Researcher: A lone methionine sits among the tyrosines, leucines and acidic residues of this site, on a transglycosylase SLT domain-containing protein from Gammaproteobacteria. The binder is a nanobody, numbered sequentially rather than by an antibody scheme.

Target: MKGVAFGISLSLIPLSSMAADCFDMAGRDYKIDPDLLRAISWQESRFKIDAIGRNPVTGYGSGLMQIDSQHFNELSRYGIKPDHLLSDACLNIYTGAYYLAQA

Starting nanobody: QVQLVESGGGLVQPGGSLRLSCAASGFNLRYYEMYWVRQAPGKGPEWLSHMSADGSSIKYTDSVKGRFTISRDNAKNTLYLQMNSLKPDDTAVYYCVATFVLDGRLPYWGQGTQVTVSS

Predicted structure:
């Protein structure tokens, strides 16, 4: 009967846990308080990886950090495609931290 | 949890070969510049090899060029170092190191794996 418990433990690494680790990683790299990155992601997307937010001046925001569509040409030079920003939480957080650090 | 974990180190005779692996978890290696670095006892770190995020640029320091080969498998999220013609001077702790492709300045280091080349 002990084998049934293993199926439940396979869910111990939720996507939100991976996103939390990447806030720490990006925060350290760009010298931004990781809790500020978490607060921005909550405000922008409510931690929804596939969120799309409209901005009538700049286009739209994508994913956890609402990466603005005006950046997509630059990002493509690094192999970062817009649909990756909606499916890869760590990439989105890191990309958002990069642009935040430039401000 | 974000991690880089090296494995494949051990004791090998001079002239032998080892293949080191570096498994990443919590992020995708495809968006990172990757490095191999070693540190021998009592010495500073030596940066051995670099691979650009898209794999198009590969560089080696002179002491390992022709003997070591860096490679990656993005599907397995793993970096490799094939080490041939090993010498006692190659004895060190070997680390994999990652920096994010968008102007990443603070490298992430693995825990290291010991390589000992001794007869």
């Amino acid at each position: 009967m002990k084998g049934v418990a293993f199926g439940i433990s396979l869910s111990l690494i939720p996507l939100s846990s991976m996103a939390a680790d990447c806030f720490d990683m990006a925060g350290r790299d760009y010298k931004i308080d990781p809790d500020l990155l978490r607060a921005i992601s909550w405000q922008e997307s409510r931690f929804k990886i596939d969120a799309i937010g409209r901005n009538p001046v700049t286009g739209y925001g994508s994913g956890l950090m609402q990466i603005d569509s005006q950046h997509f040409n630059e990002l493509s030079r690094y192999g970062i495609k817009p649909d990756h920003l909606l499916s890869d939480a760590c990439l989105n957080i890191y990309t958002g931290a990069y642009y935040l650090a430039q401000a | 949890q974000v991690q880089l974990v090296e494995s494949g180190g051990g004791l090998v005779q001079p002239g032998g070969s080892l293949r080191l692996s570096c498994a990443a978890s919590g992020f995708n290696l495809r968006y990172y510049e990757m490095y191999w670095v070693r540190q021998a006892p009592g010495k500073g770190p030596e940066w051995l090899s670099h691979m650009s995020a898209d794999g198009s640029s590969i560089k080696y320091t002179d002491s390992v060029k022709g003997r070591f080969t860096i490679s990656r498998d993005n599907a397995k999220n793993t970096l490799y170092l094939q080490m041939n013609s090993l010498k006692p001077d190659d004895t060190a702790v070997y680390y994999c190191v990652a920096t994010f492709v968008l102007d990443g300045r603070l490298p992430y280091w693995g825990q290291g794996t010991q390589v000992t080349v001794s007869s």

Modeller: Every structure and outcome here comes from computational prediction, with nothing measured in a lab. Each design is compared with the parent, meaning the best design so far.

Researcher: In the binder's CDR1 loop, N28 hydrogen-bonds to target D88. Would you expect N28H to loosen the binder's hold?

Modeller: Yes, the predicted hold loosens greatly, and no reliable pose emerges. The bulkier histidine ring probably cannot reproduce the geometry of asparagine's bond.

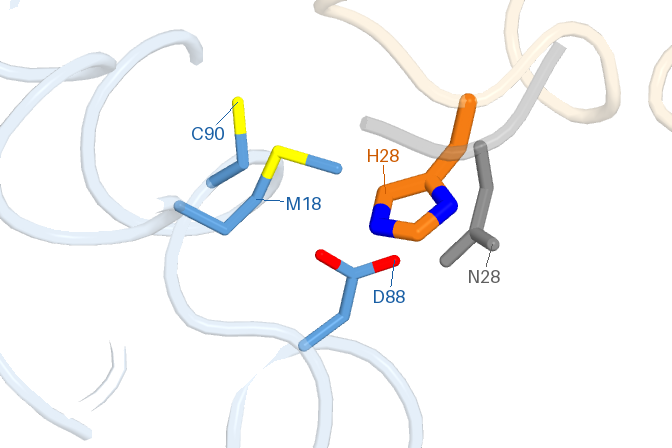
Binder N28H near target M18, D88 and C90, with the old side chain gray, the new one orange and target residues blue. Throughout, dashed lines are the polar contacts of just the one model drawn; the text follows the consensus of the predictions, so the two can differ.

Researcher: In CDR3, L102 nestles against target L75, Y78, I80, T95 and Y98, while its backbone bonds to target Y30. Does L102S make the association less stable?

Modeller: Yes, the computed association is far less stable, and the binder's placement is uncertain. Small, polar serine likely leaves this mostly hydrophobic patch uncovered.

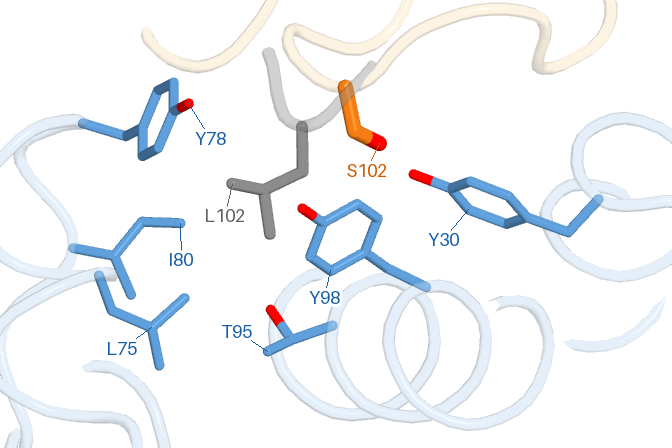
Binder L102S, laid onto the parent's pose, with target Y30, L75, Y78, I80, T95 and Y98.

Researcher: Binder Y108, at the end of CDR3, rests on target M25. Verdict on Y108P?

Modeller: Strongly detrimental in the prediction, with no dependable pose. Proline restricts the backbone and removes its amide hydrogen, so it may distort the base of the loop.

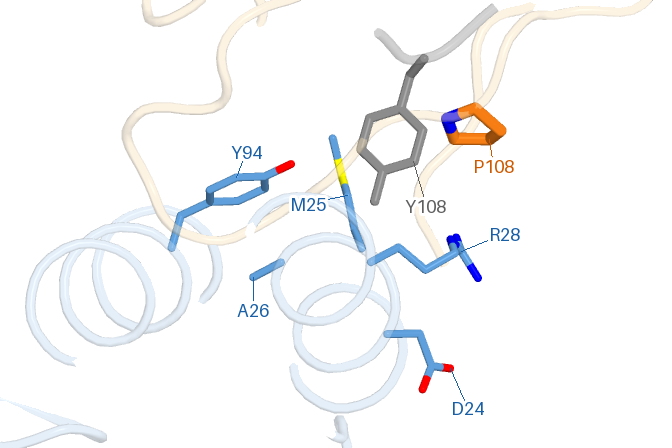
Binder Y108P, laid onto the parent's pose, with target D24, M25, A26, R28 and Y94.

Researcher: Back to binder L102, in the patch around target L75 and Y98. Does L102G tighten or loosen the modelled complex?

Modeller: It loosens it sharply, leaving no trustworthy pose. Glycine offers no side chain to bury and probably makes CDR3 floppier too.

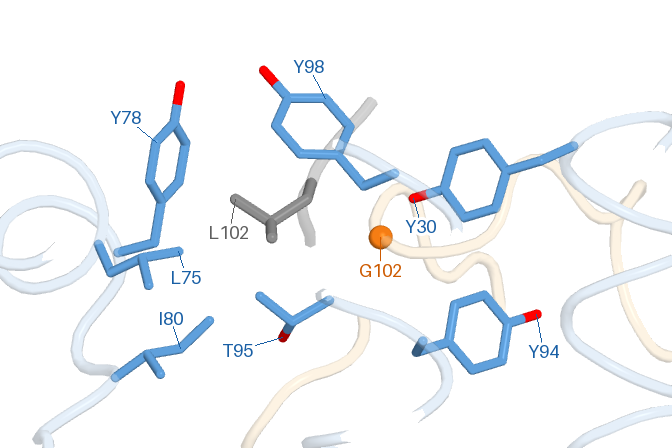
Binder L102G, laid onto the parent's pose, with target residues including L75, Y78, I80 and Y98.

Researcher: Binder R30, in CDR1, only grazes target G79 and H84. Is the R30K design a stronger binder than the parent?

Modeller: No, it is predicted to be far weaker and cannot be placed with confidence. The charge is preserved, and such faint contacts do not explain the loss.

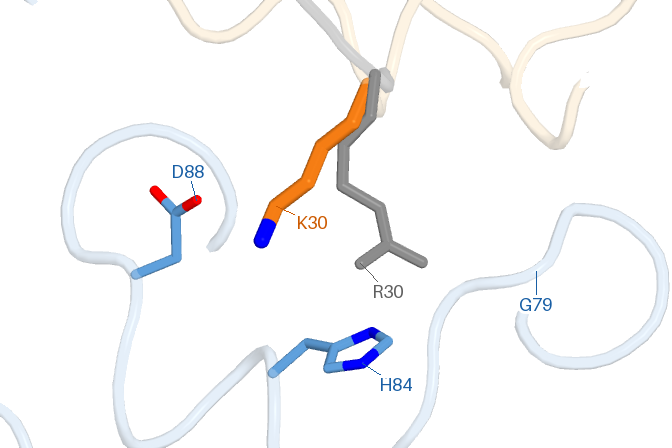
Binder R30K near target G79, H84 and D88.

Researcher: In CDR3, L106 lies against target R28 and D29, with a backbone hydrogen bond to the latter. Would you expect L106F to loosen the hold?

Modeller: No, the predicted hold tightens greatly, and this becomes the parent. The binder shifts, with F106 against target D29 and Y30. Binder F100 reaches target I80, and binder D103 hydrogen-bonds to target Y30. Backbone bonds from binder L102 and R105 disappear, as does binder Y32's contact with target M25. The new ring probably suits the neighboring tyrosine, favoring an arrangement worth those losses.

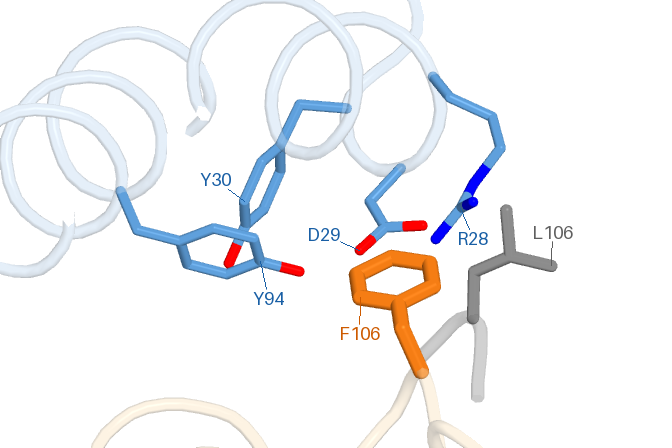
Binder L106F with target R28, D29, Y30 and Y94.

Researcher: In CDR1, Y31 hydrogen-bonds to target H84 and leans on both it and L91. Does Y31G make the association less stable?

Modeller: Yes, much less stable in the model. G31 makes no lasting contact, and the pose moves. Binder R30 gains a salt bridge to target D88, but that apparently cannot replace the ring's packing and hydrogen bond.

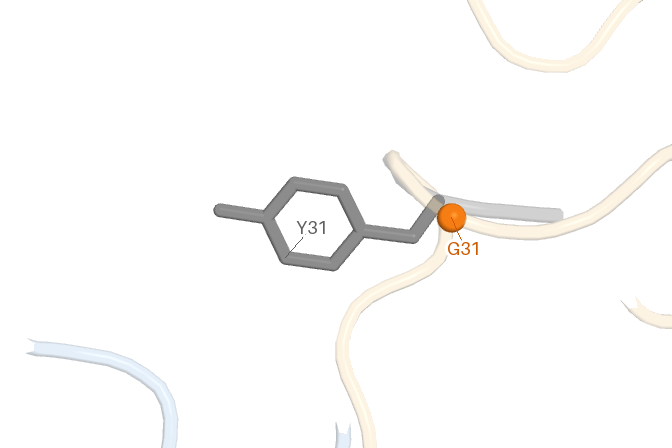
Binder Y31G, with the parent laid onto the new pose.

Researcher: Binder Y108 now just brushes target R28. Verdict on Y108Q?

Modeller: Beneficial by prediction, so it joins L106F in the parent. Q108 lightly touches target M25 and R28, while binder framework residue V2 gains contact with target C22. A flexible polar side chain may suit this edge better than an underused ring, though the contacts offer little explanation.

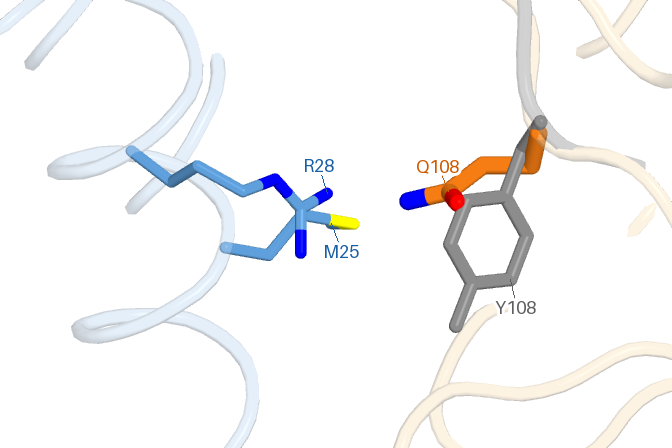
Binder Y108Q beside target M25 and R28.

Researcher: Binder F106 sits against target D29 and Y30. Does reverting it with F106L tighten or loosen the modelled complex?

Modeller: It loosens it greatly. Leucine returns to target R28 and D29 and regains its backbone bond, but binder D103 loses its bond to target Y30. That supports the idea that the ring organizes CDR3 around this tyrosine, and F106 stays.

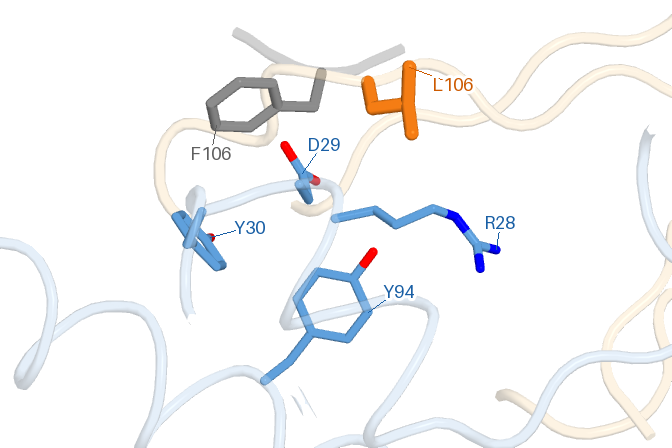
Binder F106L with target R28, D29, Y30 and Y94.

Researcher: Binder L102 now contacts target E74, L75, Y78, Y98 and Y99. Is the L102N design a stronger binder than the parent?

Modeller: No, it is computed to be much weaker, with no credible pose. Asparagine is close to leucine in size, so polarity is the likely problem among these rings.

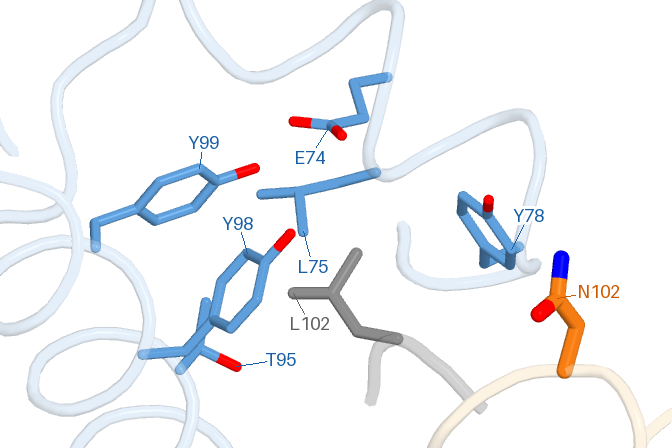
Binder L102N, laid onto the parent's pose, with target E74, L75, Y78, T95, Y98 and Y99.

Researcher: In CDR3, F100 presses against target I80, L91 and Y94. Would you expect F100L to loosen the hold?

Modeller: Yes, the predicted hold is far looser. Of those partners, leucine keeps only Y94. The pose shifts, and binder V2 leaves target D21 and C22. Hydrophobicity alone seems insufficient here without the ring's reach.

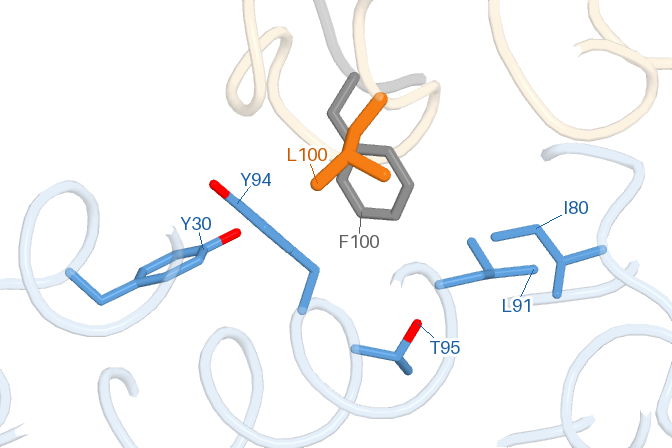
Binder F100L with target Y30, I80, L91, Y94 and T95.

Researcher: In CDR1, F27 touches target C90. Does F27L make the association less stable?

Modeller: Yes, the modelled association is less stable. Leucine meets target M25 instead, and binder N28 loses its bond to target D88. The ring may help position its neighbor for that bond.

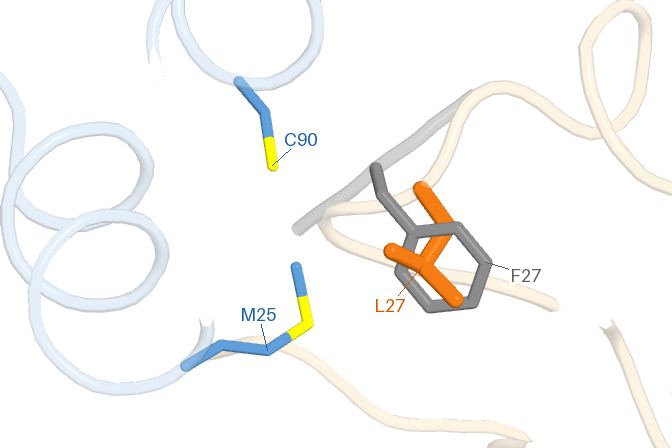
Binder F27L with target M25 and C90.

Researcher: Binder Y31 still lies against target H84 and L91, bonding to the histidine. Verdict on Y31W?

Modeller: Beneficial in the prediction, and it is carried forward with L106F and Y108Q. W31 spreads over target G79, I80, H84 and L91 and hydrogen-bonds to D88. As the pose adjusts, binder F100 and V101 leave target I80, while binder Q108 bonds to target D29. The indole likely helps by covering more surface while still offering a hydrogen-bond donor.

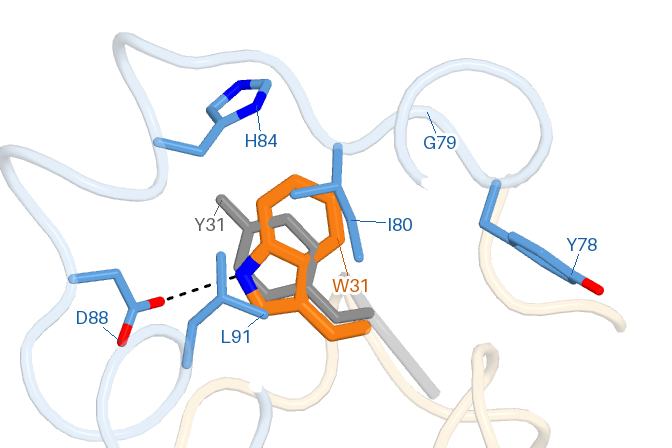
Binder Y31W with target Y78, G79, I80, H84, D88 and L91.

Researcher: In CDR3, D103 hydrogen-bonds to target Y30 and rests against Y98. Does D103E tighten or loosen the modelled complex?

Modeller: It loosens it substantially. Glutamate keeps the contact with target Y98 but loses the bond. The pose shifts, parting binder F106 from target Y30 and breaking binder Q108's bond to target D29. With charge unchanged, the extra length probably misplaces the carboxylate.

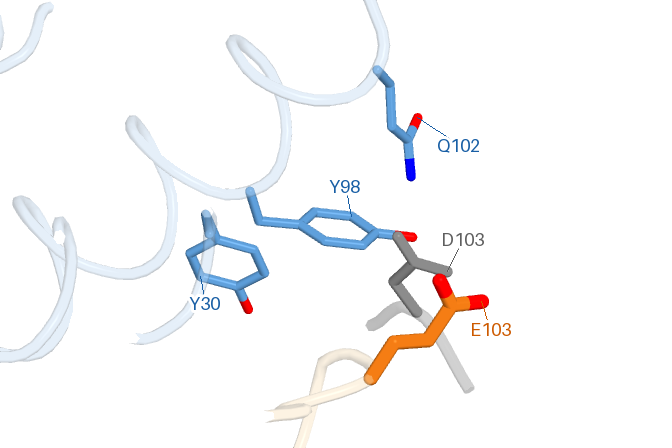
Binder D103E with target Y30, Y98 and Q102.

Researcher: Returning to binder F27, against target C90, is the F27G design a stronger binder than the parent?

Modeller: No, it is predicted to be far weaker. Glycine has no consistent contact, and binder V2 loses target D21, C22 and M25 as the pose moves. Binder Q1 reaches target Y94, apparently without compensating. The ring likely braces CDR1 and the nearby framework.

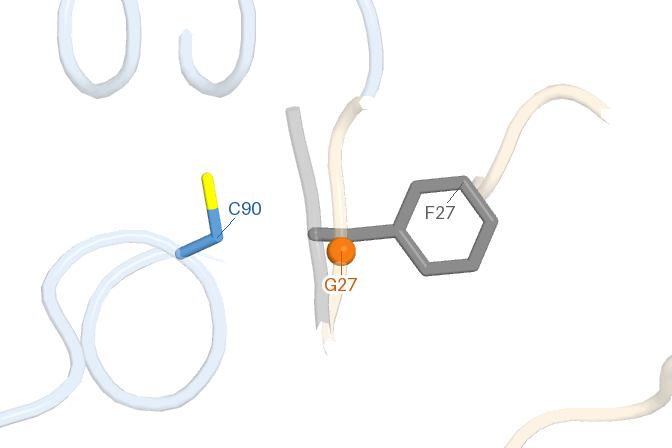
Binder F27G beside target C90.

Researcher: Given binder D103's bond to target Y30 and contact with Y98, would you expect D103S to loosen the hold?

Modeller: Yes, the computed hold loosens greatly. Serine only skims both tyrosines, and binder F106 slips from target Y30 toward R28. Serine can hydrogen-bond, but it probably lacks the reach or charge that works here.

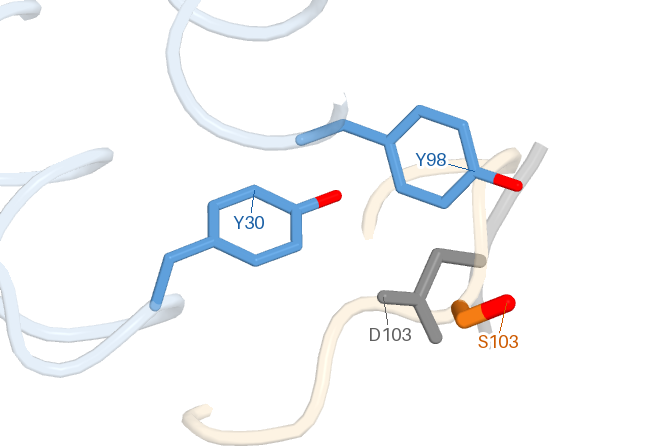
Binder D103S with target Y30 and Y98.

Researcher: Binder L102 remains among target E74, L75, Y78, Y98 and Y99. Does L102I make the association less stable?

Modeller: No, predicted stability is about the same, and the parent keeps leucine. Isoleucine contacts target L75, Y78, I80 and Y98. The patch seems to accept different branching when hydrophobic bulk is preserved.

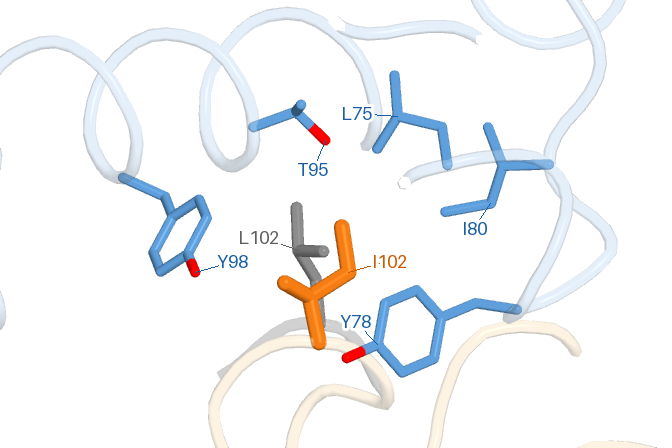
Binder L102I, with the parent laid onto the new pose, near target L75, Y78, I80, T95 and Y98.

Researcher: Consider binder D103, bonded to target Y30 and lying against Y98. Verdict on D103F?

Modeller: Strongly detrimental in the model. Phenylalanine meets target Y78 and Y98 but cannot make the side-chain hydrogen bond. The pose shifts, and binder F106 again loses target Y30. Extra aromatic contact appears a poor trade for that bond.

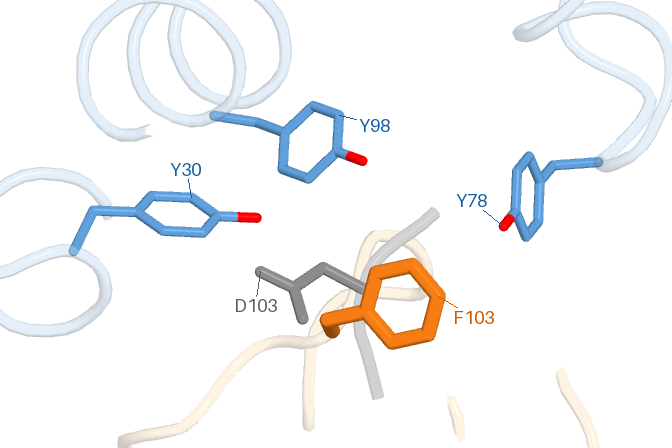
Binder D103F with target Y30, Y78 and Y98.

Researcher: Which design is best overall?

Modeller: The one with the substitutions Y31W, L106F and Y108Q. It is predicted to bind far better than the start, with a confidently modelled interface.

Final nanobody: QVQLVESGGGLVQPGGSLRLSCAASGFNLRWYEMYWVRQAPGKGPEWLSHMSADGSSIKYTDSVKGRFTISRDNAKNTLYLQMNSLKPDDTAVYYCVATFVLDGRFPQWGQGTQVTVSS

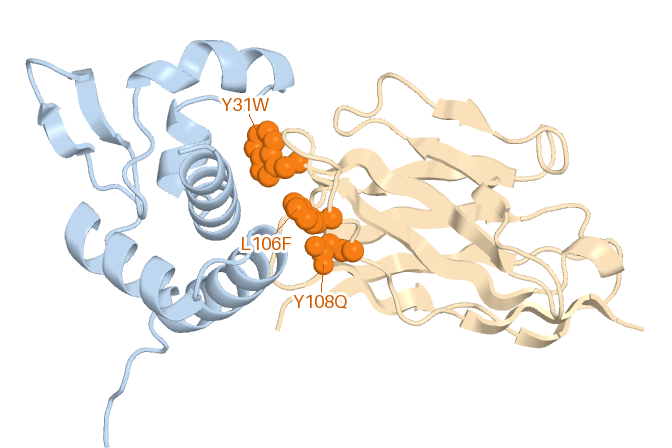
The whole final complex, with the target pale blue, the binder pale orange and the side chains from Y31W, L106F and Y108Q as orange spheres.

Researcher: What does this target want from a binder?

Modeller: The predictions favor broad hydrophobic packing, positioned by well-placed hydrogen bonds. In CDR3, that means phenylalanine at 100 against target L91 and Y94, and leucine or isoleucine at 102 against target L75, Y78 and Y98. Binder D103 and F106 appear to work together on target Y30, one bonding and the other packing. At binder position 108, glutamine suits the charged edge formed by target R28 and D29.

In CDR1, they favor phenylalanine at 27 against target C90, asparagine at 28 bonding to target D88, and tryptophan at 31 covering target I80, H84 and L91. Arginine is preferred over lysine at binder position 30, for unclear reasons.

They disfavor shrinking the binder's rings at 27, 31, 100 or 106, histidine at 28, glycine or small polar residues at 102, proline at 108, and replacing D103. Even conservative substitutions can carry a large predicted cost, so side-chain length and shape deserve as much attention as chemical class.